# Antibody Fv swaps against a DUF2188 domain-containing protein

The target was a DUF2188 domain-containing protein from Alphaproteobacteria.

Target sequence: MTARYMVGIKTNGKTSSVTVDAEDALIAALKAKQMNPAAAITYVRKHNVRGDRRHPHLEVSRDEPASTRRR

Starting Fv, numbered sequentially along each chain: VH: QVQLVQSGAEVKKPGASVKVSCKAFGYTSTNAFIHWVRQAPGQGLEWVGWIYPEDGVTKYAQKFQGRVTMTRDTSISTAYMELSRLRSDDTAVYYCARLDIGKYTLAMDVWGQGTMVTVSS VL: DIQMTQSPSSVSASVGDRVTIACRASQDISNLLNWYQQRPGKAPQLLIYAASNLQSGVPSRFSGSGSGTDFTLTINSLQPEDFATYYCQQIYSRPITFGGGTKLEIK

Computed backbone of the complex, before any changes:
């Protein structure tokens, strides 16, 4: 079962979003990254459909890039 | 450095439950999915499921649906996998692994050391 | 479910040899294919992501290629530390699935 997701992306400091159909938030993020290989994913939000106005968007908090912590 | 540290080995009887922990060090976990993957002795890798610690959403492989529960405690950067109604073919090493969607790398790039779970009479 | 078929299941080779390992997906997975190395008694480690991208810290003698259904891992000039089991993994759809593994043994 697929759902529609809005995926936030950031490339060279500019933010935008893409809409992706996917079976879950992980797959949506992977598809969006494939479409925009240089982009950082900033959020994944499930698009509410069919009458549930209180269904919250799935939100992915932006993480500190762990790979920048070289020790 | 980023590190996942798992709880110690467990020996269980059939019918029991086991809960394995996976503690993250060296990163915030908000953009990371924590996957659980198991490996029976001498066998390959089998995906069990994932949890997204930010919102607690889980997805499980169908064969584990109804027997596995994945949870987290974000205050201590720890994810958990509980497997119930254990049987001998659940004997395996259980790994946690991170997939961080905010990174360019779209793969399980950090793995825990594994937790051996042995189910025997 | 997407089945991942690895071949060969095992291979014997000498230090310095070139080895090629194949992975075939039962349906198109685009480039959403990863490769892992597992040394005996250790956790898997990421080698290649998105079919052809080398993970940081992985020696350049490793390379990956392919898209769609057919993928290849190549190891040039084998080193003693390369004797391990190799797994491909698709992340195109749930359930996430791995190939059956290829055990690389010293001849």
């Amino acid at each position: 079962m697929t759902a529609r997701y809005m995926v936030g992306i950031k490339t060279n400091g500019k933010t935008s979003s893409v809409t992706v159909d996917a079976e879950d938030a992980l797959i949506a993020a992977l598809k969006a990254k494939q479409m925009n290989p240089a982009a950082a994913i900033t959020y994944v939000r499930k698009h509410n459909v069919r009458g549930d106005r209180r269904h919250p968007h799935l939100e992915v908090s932006r993480d500190e890039p762990a790979s920048t912590r070289r020790r | 450095q980023v590190q996942l540290v798992q709880s110690g080995a467990e020996v269980k009887k059939p019918g029991a439950s086991v809960k394995v922990s996976c503690k993250a060090f060296g990163y915030t976990s908000t953009n990371a999915f924590i996957h659980w993957v198991r490996q029976a002795p001498g066998q390959g890798l089998e995906w069990v499921g994932w949890i997204y610690p930010e919102d607690g959403v889980t997805k499980y492989a169908q064969k584990f649906q109804g027997r596995v529960t994945m949870t987290r405690d974000t205050s201590i950067s720890t994810a958990y996998m509980e497997l119930s109604r254990l049987r001998s073919d659940d004997t395996a090493v259980y790994y946690c692994a991170r997939l961080d969607i905010g990174k360019y790398t779209l793969a399980m790039d950090v793995w825990g050391q594994g937790t051996m779970v042995t189910v025997s009479s | 479910d997407i089945q991942m078929t690895q071949s060969p299941s095992s291979v014997s080779a000498s230090v310095g040899d070139r080895v090629t390992i194949a992975c075939r997906a039962s349906q198109d997975i685009s480039n959403l294919l990863n490769w892992y190395q597992q040394r005996p008694g250790k956790a898997p480690q990421l080698l290649i992501y998105a079919a052809s991208n080398l993970q940081s810290g992985v020696p350049s003698r490793f390379s990956g290629s392919g898209s769609g259904t057919d993928f290849t891992l190549t190891i040039n000039s084998l080193q003693p530390e390369d004797f391990a089991t190799y797994y491909c993994q698709q992340i195109y759809s749930r359930p996430i699935t791995f190939g059956g593994g290829t055990k690389l043994e010293i001849k």

Every structure and every effect on binding described here was predicted by computation, not measured.

## Light S30E+R94K

Light S30E+R94K made the modelled interaction far weaker than that of the starting design. Light S30 had hydrogen-bonded to target Q34, while light R94 had formed salt bridges with target E23 and D24 and hydrogen bonds with E23. The new design could not be placed reliably on the target. Lysine keeps arginine's charge but lacks its broad hydrogen-bonding group, and glutamate is larger than serine and charged, so either swap could have been responsible.

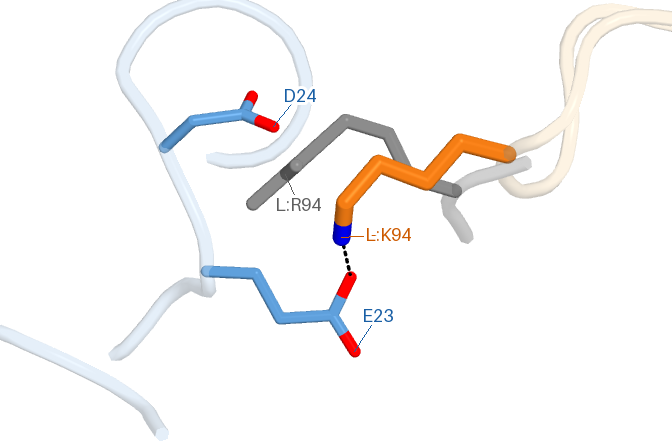
Light R94K near target E23 and D24, with the old side chain gray, the new one orange and target residues blue. Only one of the repeated predictions is pictured each time, with dashes for its possible hydrogen bonds; the discussion ignores those that don't recur across predictions.

## Heavy Y27N+I101F

With heavy Y27N+I101F, the modelled interaction weakened relative to the start. Heavy Y27 had made no consistent target contact, whereas heavy I101, in CDR-H3, had rested against target A29, I41 and V60. The prediction settled on no dependable binding arrangement. A phenyl ring may have been too bulky for that hydrophobic patch, although the effects of the swaps could not be separated.

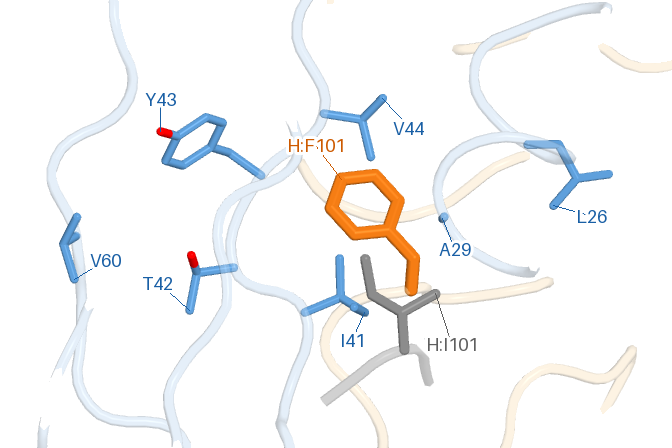
Heavy I101F among target L26, A29, I41, V44 and V60.

## Heavy Y52F

Heavy Y52F left the modelled interaction about as strong as at the start and was not kept. The CDR-H2 tyrosine had only grazed target E59, and phenylalanine found no lasting partner. The binder shifted, and light N31 lost its hydrogen bond to target Q34. The tyrosine hydroxyl appeared to contribute little overall.

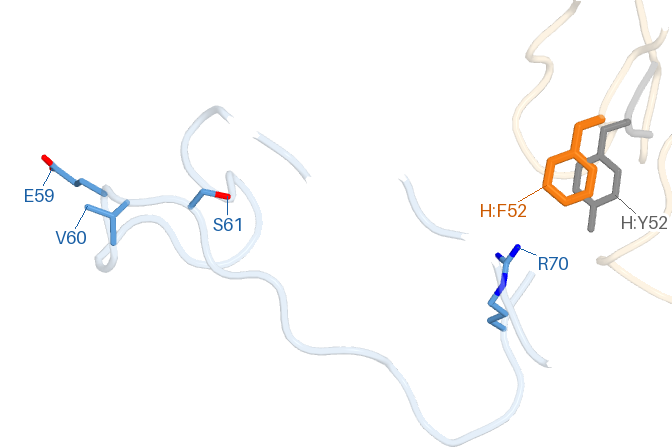
Heavy Y52F with target E59, V60, S61 and R70.

## Heavy Y104D

The modelled interaction grew stronger with heavy Y104D, which became the best design so far. The tyrosine in CDR-H3 had merely brushed target K33, P37 and A38. Aspartate formed a salt bridge with K33, and the binder's position adjusted. The gain probably came from giving this lysine on the target helix an oppositely charged partner in place of a loosely engaged ring.

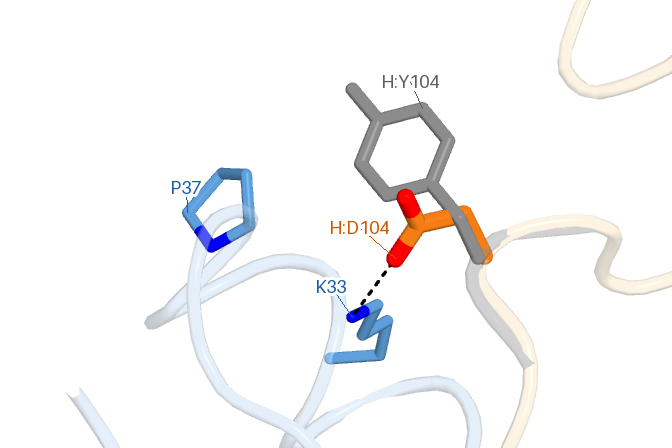
Heavy Y104D beside target K33 and P37, with the old binder laid onto the new pose.

## Heavy I101N

Added to the heavy Y104D design, heavy I101N sharply weakened the modelled interaction. Isoleucine had packed against target A29 and I41, and with asparagine no trustworthy placement emerged. The side chains are similar in size, which suggested that a polar amide was a poor match for this nonpolar surface.

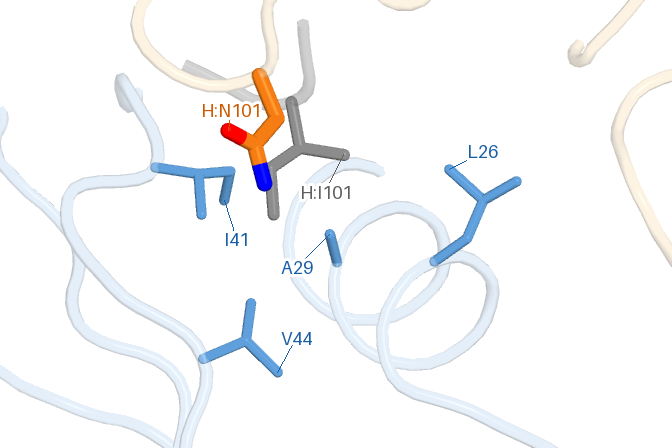
Heavy I101N with target L26, A29, I41 and V44.

## Heavy D55G

Heavy D55G gave a weaker modelled interaction than the best design so far. Neither aspartate nor glycine at this CDR-H2 position touched the target consistently, though the binder moved. Glycine might have loosened the loop, but the contacts did not explain the result.

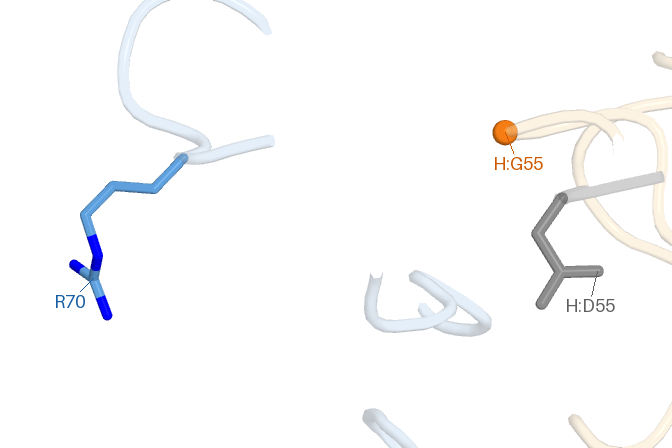
Heavy D55G with target R70.

## Heavy D55L+I101V

The modelled interaction became much weaker with heavy D55L+I101V. Heavy L55 reached target E59 and V60, where aspartate had held no steady contact. The shorter heavy V101 kept target A29 but lost I41, the binder shifted, and heavy F33 came away from target A25. Lost hydrophobic packing may have outweighed the new leucine contacts, but neither swap was tested alone.

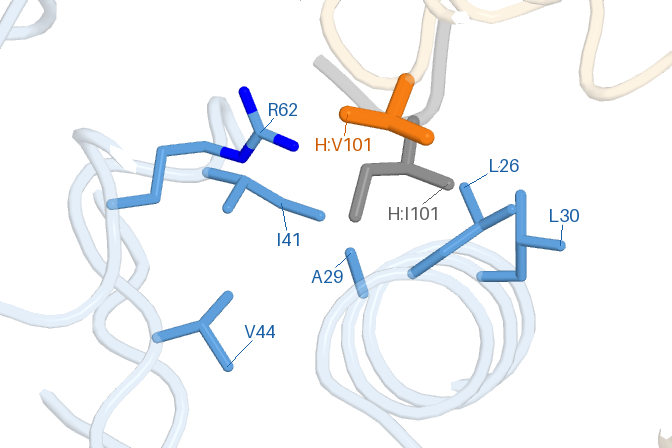
Heavy I101V among target L26, A29, L30, I41, V44 and R62.

## Heavy G102S

Heavy G102S strengthened the modelled interaction and was carried forward with heavy Y104D. Serine, like glycine before it, only skimmed target I41. Its neighbour, heavy I101, gained packing against target V44. Because serine restricts the backbone more than glycine does, it may have steadied CDR-H3 in a shape that seated the isoleucine better.

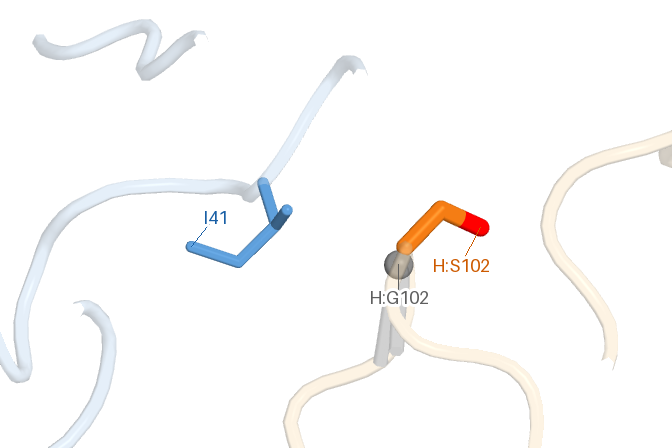
Heavy G102S next to target I41.

## Heavy Y52F+P53I

Heavy Y52F+P53I produced a stronger modelled interaction, and both swaps joined the best design so far. Heavy position 52 lightly touched target V44 before and after, and position 53 had no persistent target contact in either form. Elsewhere, heavy I101 gained packing against target Y43, and light I91 against target L26.

The benefit therefore seemed indirect, perhaps through a change in the shape of CDR-H2. Heavy Y52F alone had been neutral, but in a different background, so the credit could not be assigned to P53I alone.

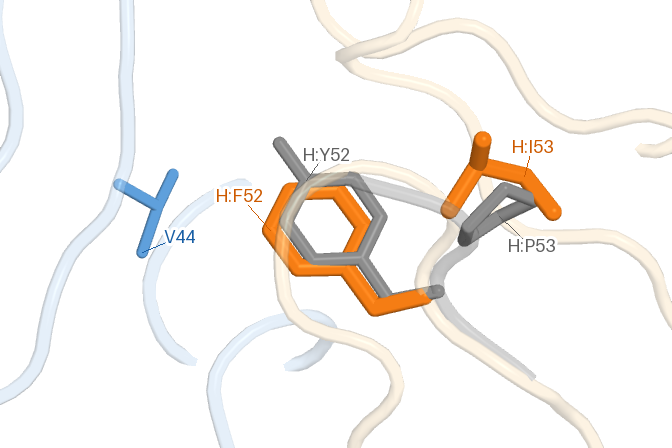
Heavy Y52F+P53I with target V44.

## Heavy L106F

The strength of the modelled interaction was essentially unchanged by heavy L106F, so leucine stayed. That CDR-H3 leucine had lain against target L30 and K33, and the larger ring also reached L26, A29 and I41. Heavy F52 picked up target A25, but heavy I101 lost target Y43. The gains and the loss may have offset each other, since broader contact brought no predicted advantage.

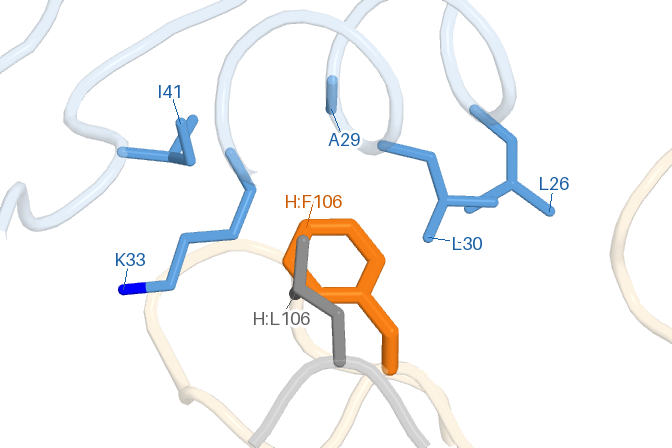
Heavy L106F among target L26, A29, L30, K33 and I41.

## Light Y92S

Light Y92S made no clear difference to the modelled interaction and was not carried forward. The CDR-L3 tyrosine had made glancing contact with target E23 and I27, and serine still grazed I27. Heavy I101 lost its packing against target A29 without evident cost. The ring at this peripheral position appeared dispensable.

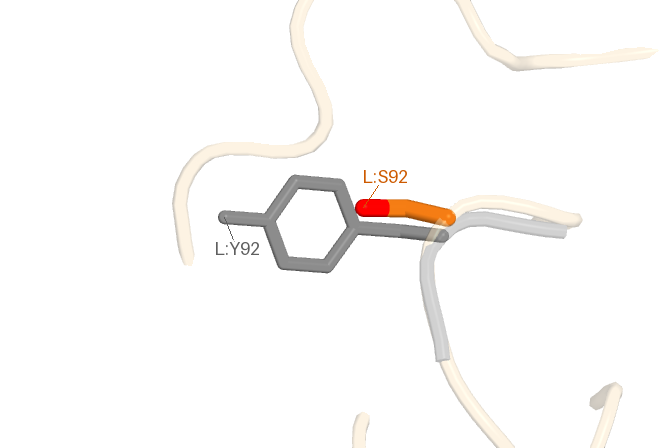
Light Y92S, with no target residue close enough to be drawn.

## Heavy W50R

A far weaker modelled interaction followed heavy W50R. The CDR-H2 tryptophan had packed against target D24 and L26. Arginine still touched L26 and formed a salt bridge with D24, but the binder repositioned. Heavy F33 gained target D24, heavy F52 gained target A25, and heavy K59 hydrogen-bonded to the backbone of target E23.

Meanwhile, heavy I101 lost target I41 and Y43, and heavy N31 lost a hydrogen bond to the backbone of target T42. The new charge pair apparently could not compensate for losing the broad indole ring and these contacts with the target strand.

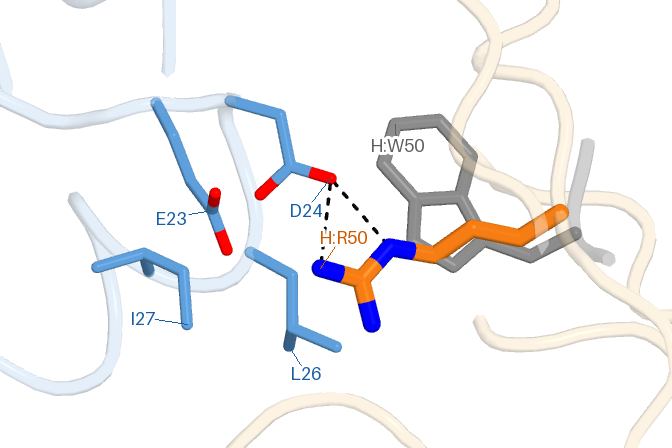
Heavy W50R with target E23, D24, L26 and I27.

## Light I91E

With light I91E, the modelled interaction stayed about level with the best design so far, which kept its isoleucine. That CDR-L3 residue had contacted target L26 and L30, while glutamate retained only L30. Light R94 lost its hydrogen bonds with target E23 but gained packing against I27, and heavy I101 lost target A29. The contacts did not explain why a charge was tolerated beside this hydrophobic surface.

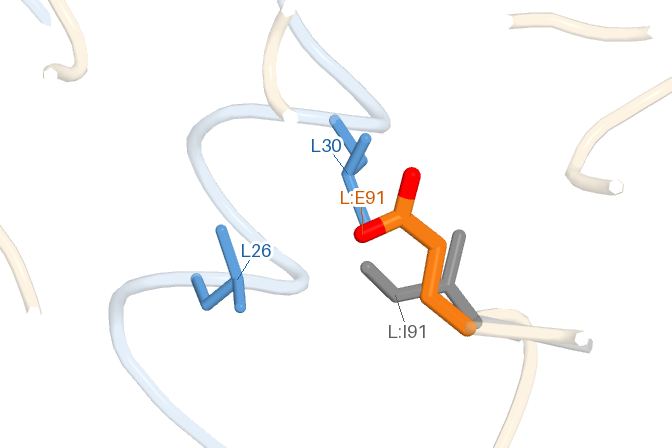
Light I91E beside target L26 and L30.

## Heavy I101P

Heavy I101P greatly weakened the modelled interaction. Isoleucine had spanned target A29 on the helix and I41, Y43 and V44 on the strand, whereas proline reached only A29 and I41. Nonpolar character was apparently not enough. Proline's compact ring has less reach, and its constrained backbone may also have distorted CDR-H3.

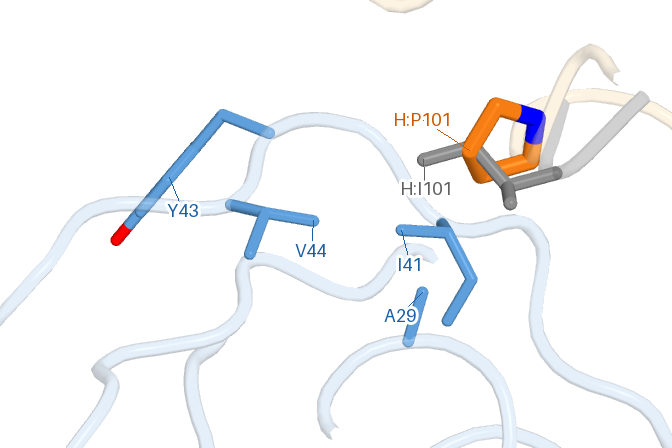
Heavy I101P with target A29, I41, Y43 and V44.

## Heavy D104W

The modelled interaction lost strength with heavy D104W. Aspartate had both packed against target K33 and formed a salt bridge with it. Tryptophan lay against K33 and A38 but offered no charge. Together with the earlier tyrosine, this suggested that the position benefited more from charge pairing than from aromatic surface.

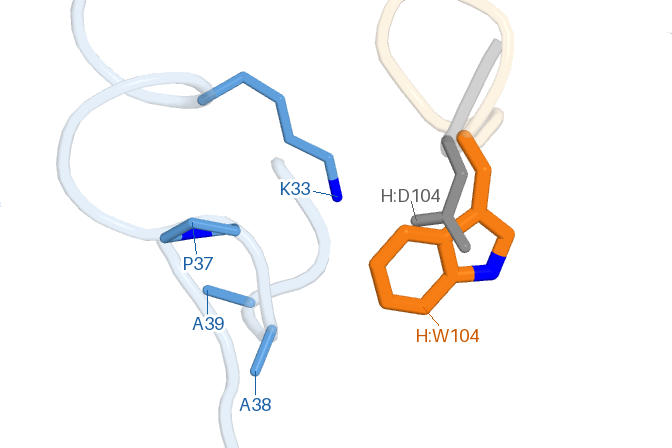
Heavy D104W near target K33, P37, A38 and A39.

## Light R94V

Light R94V left the modelled interaction weaker than in the best design so far. Valine preserved the hydrogen bond from its own backbone to target E23. It lost arginine's side-chain hydrogen bond to the E23 backbone and the salt bridge with target D24, and heavy I101 slipped off target A29. A small nonpolar side chain was probably a poor partner for this acidic loop.

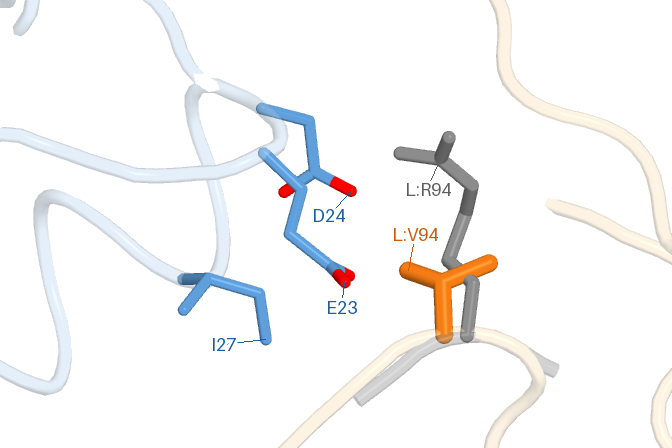
Light R94V with target E23, D24 and I27.

## Light Y92V

After light Y92V, the modelled interaction held roughly steady, and the swap was not retained. Tyrosine had brushed target E23 and I27, while valine brushed only I27. The backbone of light R94 lost its hydrogen bond to target E23. As with serine, a smaller side chain at light position 92 seemed to matter little.

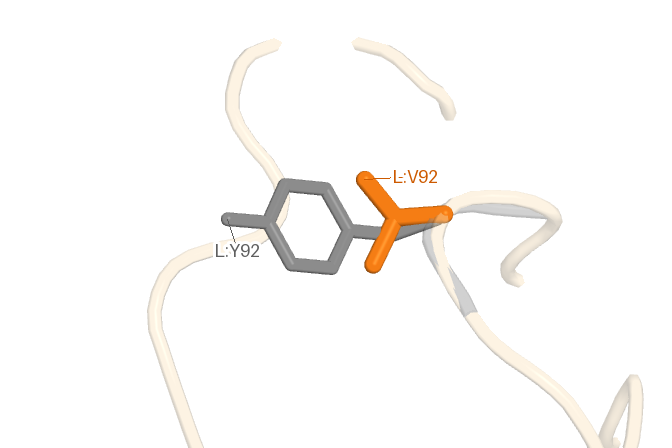
Light Y92V, with no target residue near enough to be shown.

## Heavy Y52F+P53I+G102S+Y104D

The best design overall carried heavy Y52F+P53I+G102S+Y104D and an unchanged light chain. Its modelled interaction was far stronger than that of the starting design, and its interface was predicted with confidence.

Final Fv: VH: QVQLVQSGAEVKKPGASVKVSCKAFGYTSTNAFIHWVRQAPGQGLEWVGWIFIEDGVTKYAQKFQGRVTMTRDTSISTAYMELSRLRSDDTAVYYCARLDISKDTLAMDVWGQGTMVTVSS VL: DIQMTQSPSSVSASVGDRVTIACRASQDISNLLNWYQQRPGKAPQLLIYAASNLQSGVPSRFSGSGSGTDFTLTINSLQPEDFATYYCQQIYSRPITFGGGTKLEIK

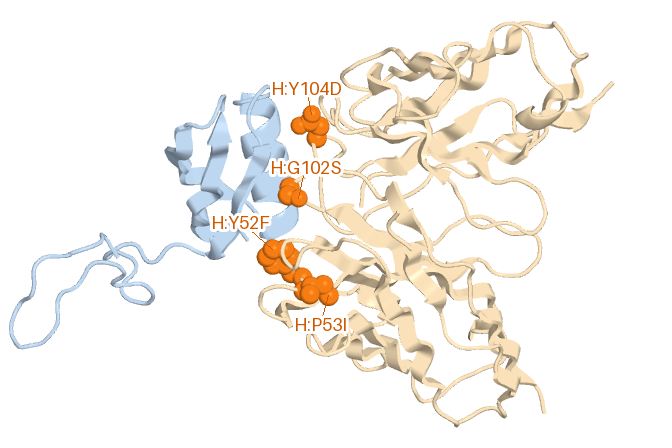
The whole final complex, with the target pale blue, the binder pale orange and the side chains of heavy Y52F+P53I+G102S+Y104D as orange spheres.

## What the predictions favored for this target

The predictions favored a hydrophobic centre flanked by complementary charges. Heavy position 101 was best served by isoleucine, which linked target A29 to I41, Y43 and V44. Heavy position 50 favored tryptophan over arginine against target D24 and L26. Nonpolar heavy F33, L99 and L106, with light L32 and I91, covered the helix around target L26 and L30.

At the flanks, the predictions favored aspartate at heavy 104 for target K33, and arginine at light 94 for target E23 and D24. Small polar residues supplied hydrogen bonds, light S30 and N31 to target Q34 and heavy N31 to the target T42 backbone, though none was tested alone. Serine at heavy 102 and the heavy F52 and I53 pair appeared to help indirectly.

Light 92 tolerated smaller residues, and heavy L106F and light I91E were accepted without gain. The predictions argued against asparagine or proline at heavy 101, and less certainly against phenylalanine or valine, which were tried only alongside other swaps. They also disfavored glycine at heavy 55, an aromatic ring at heavy 104, removing the arginine at light 94, and trading heavy W50 for a salt bridge.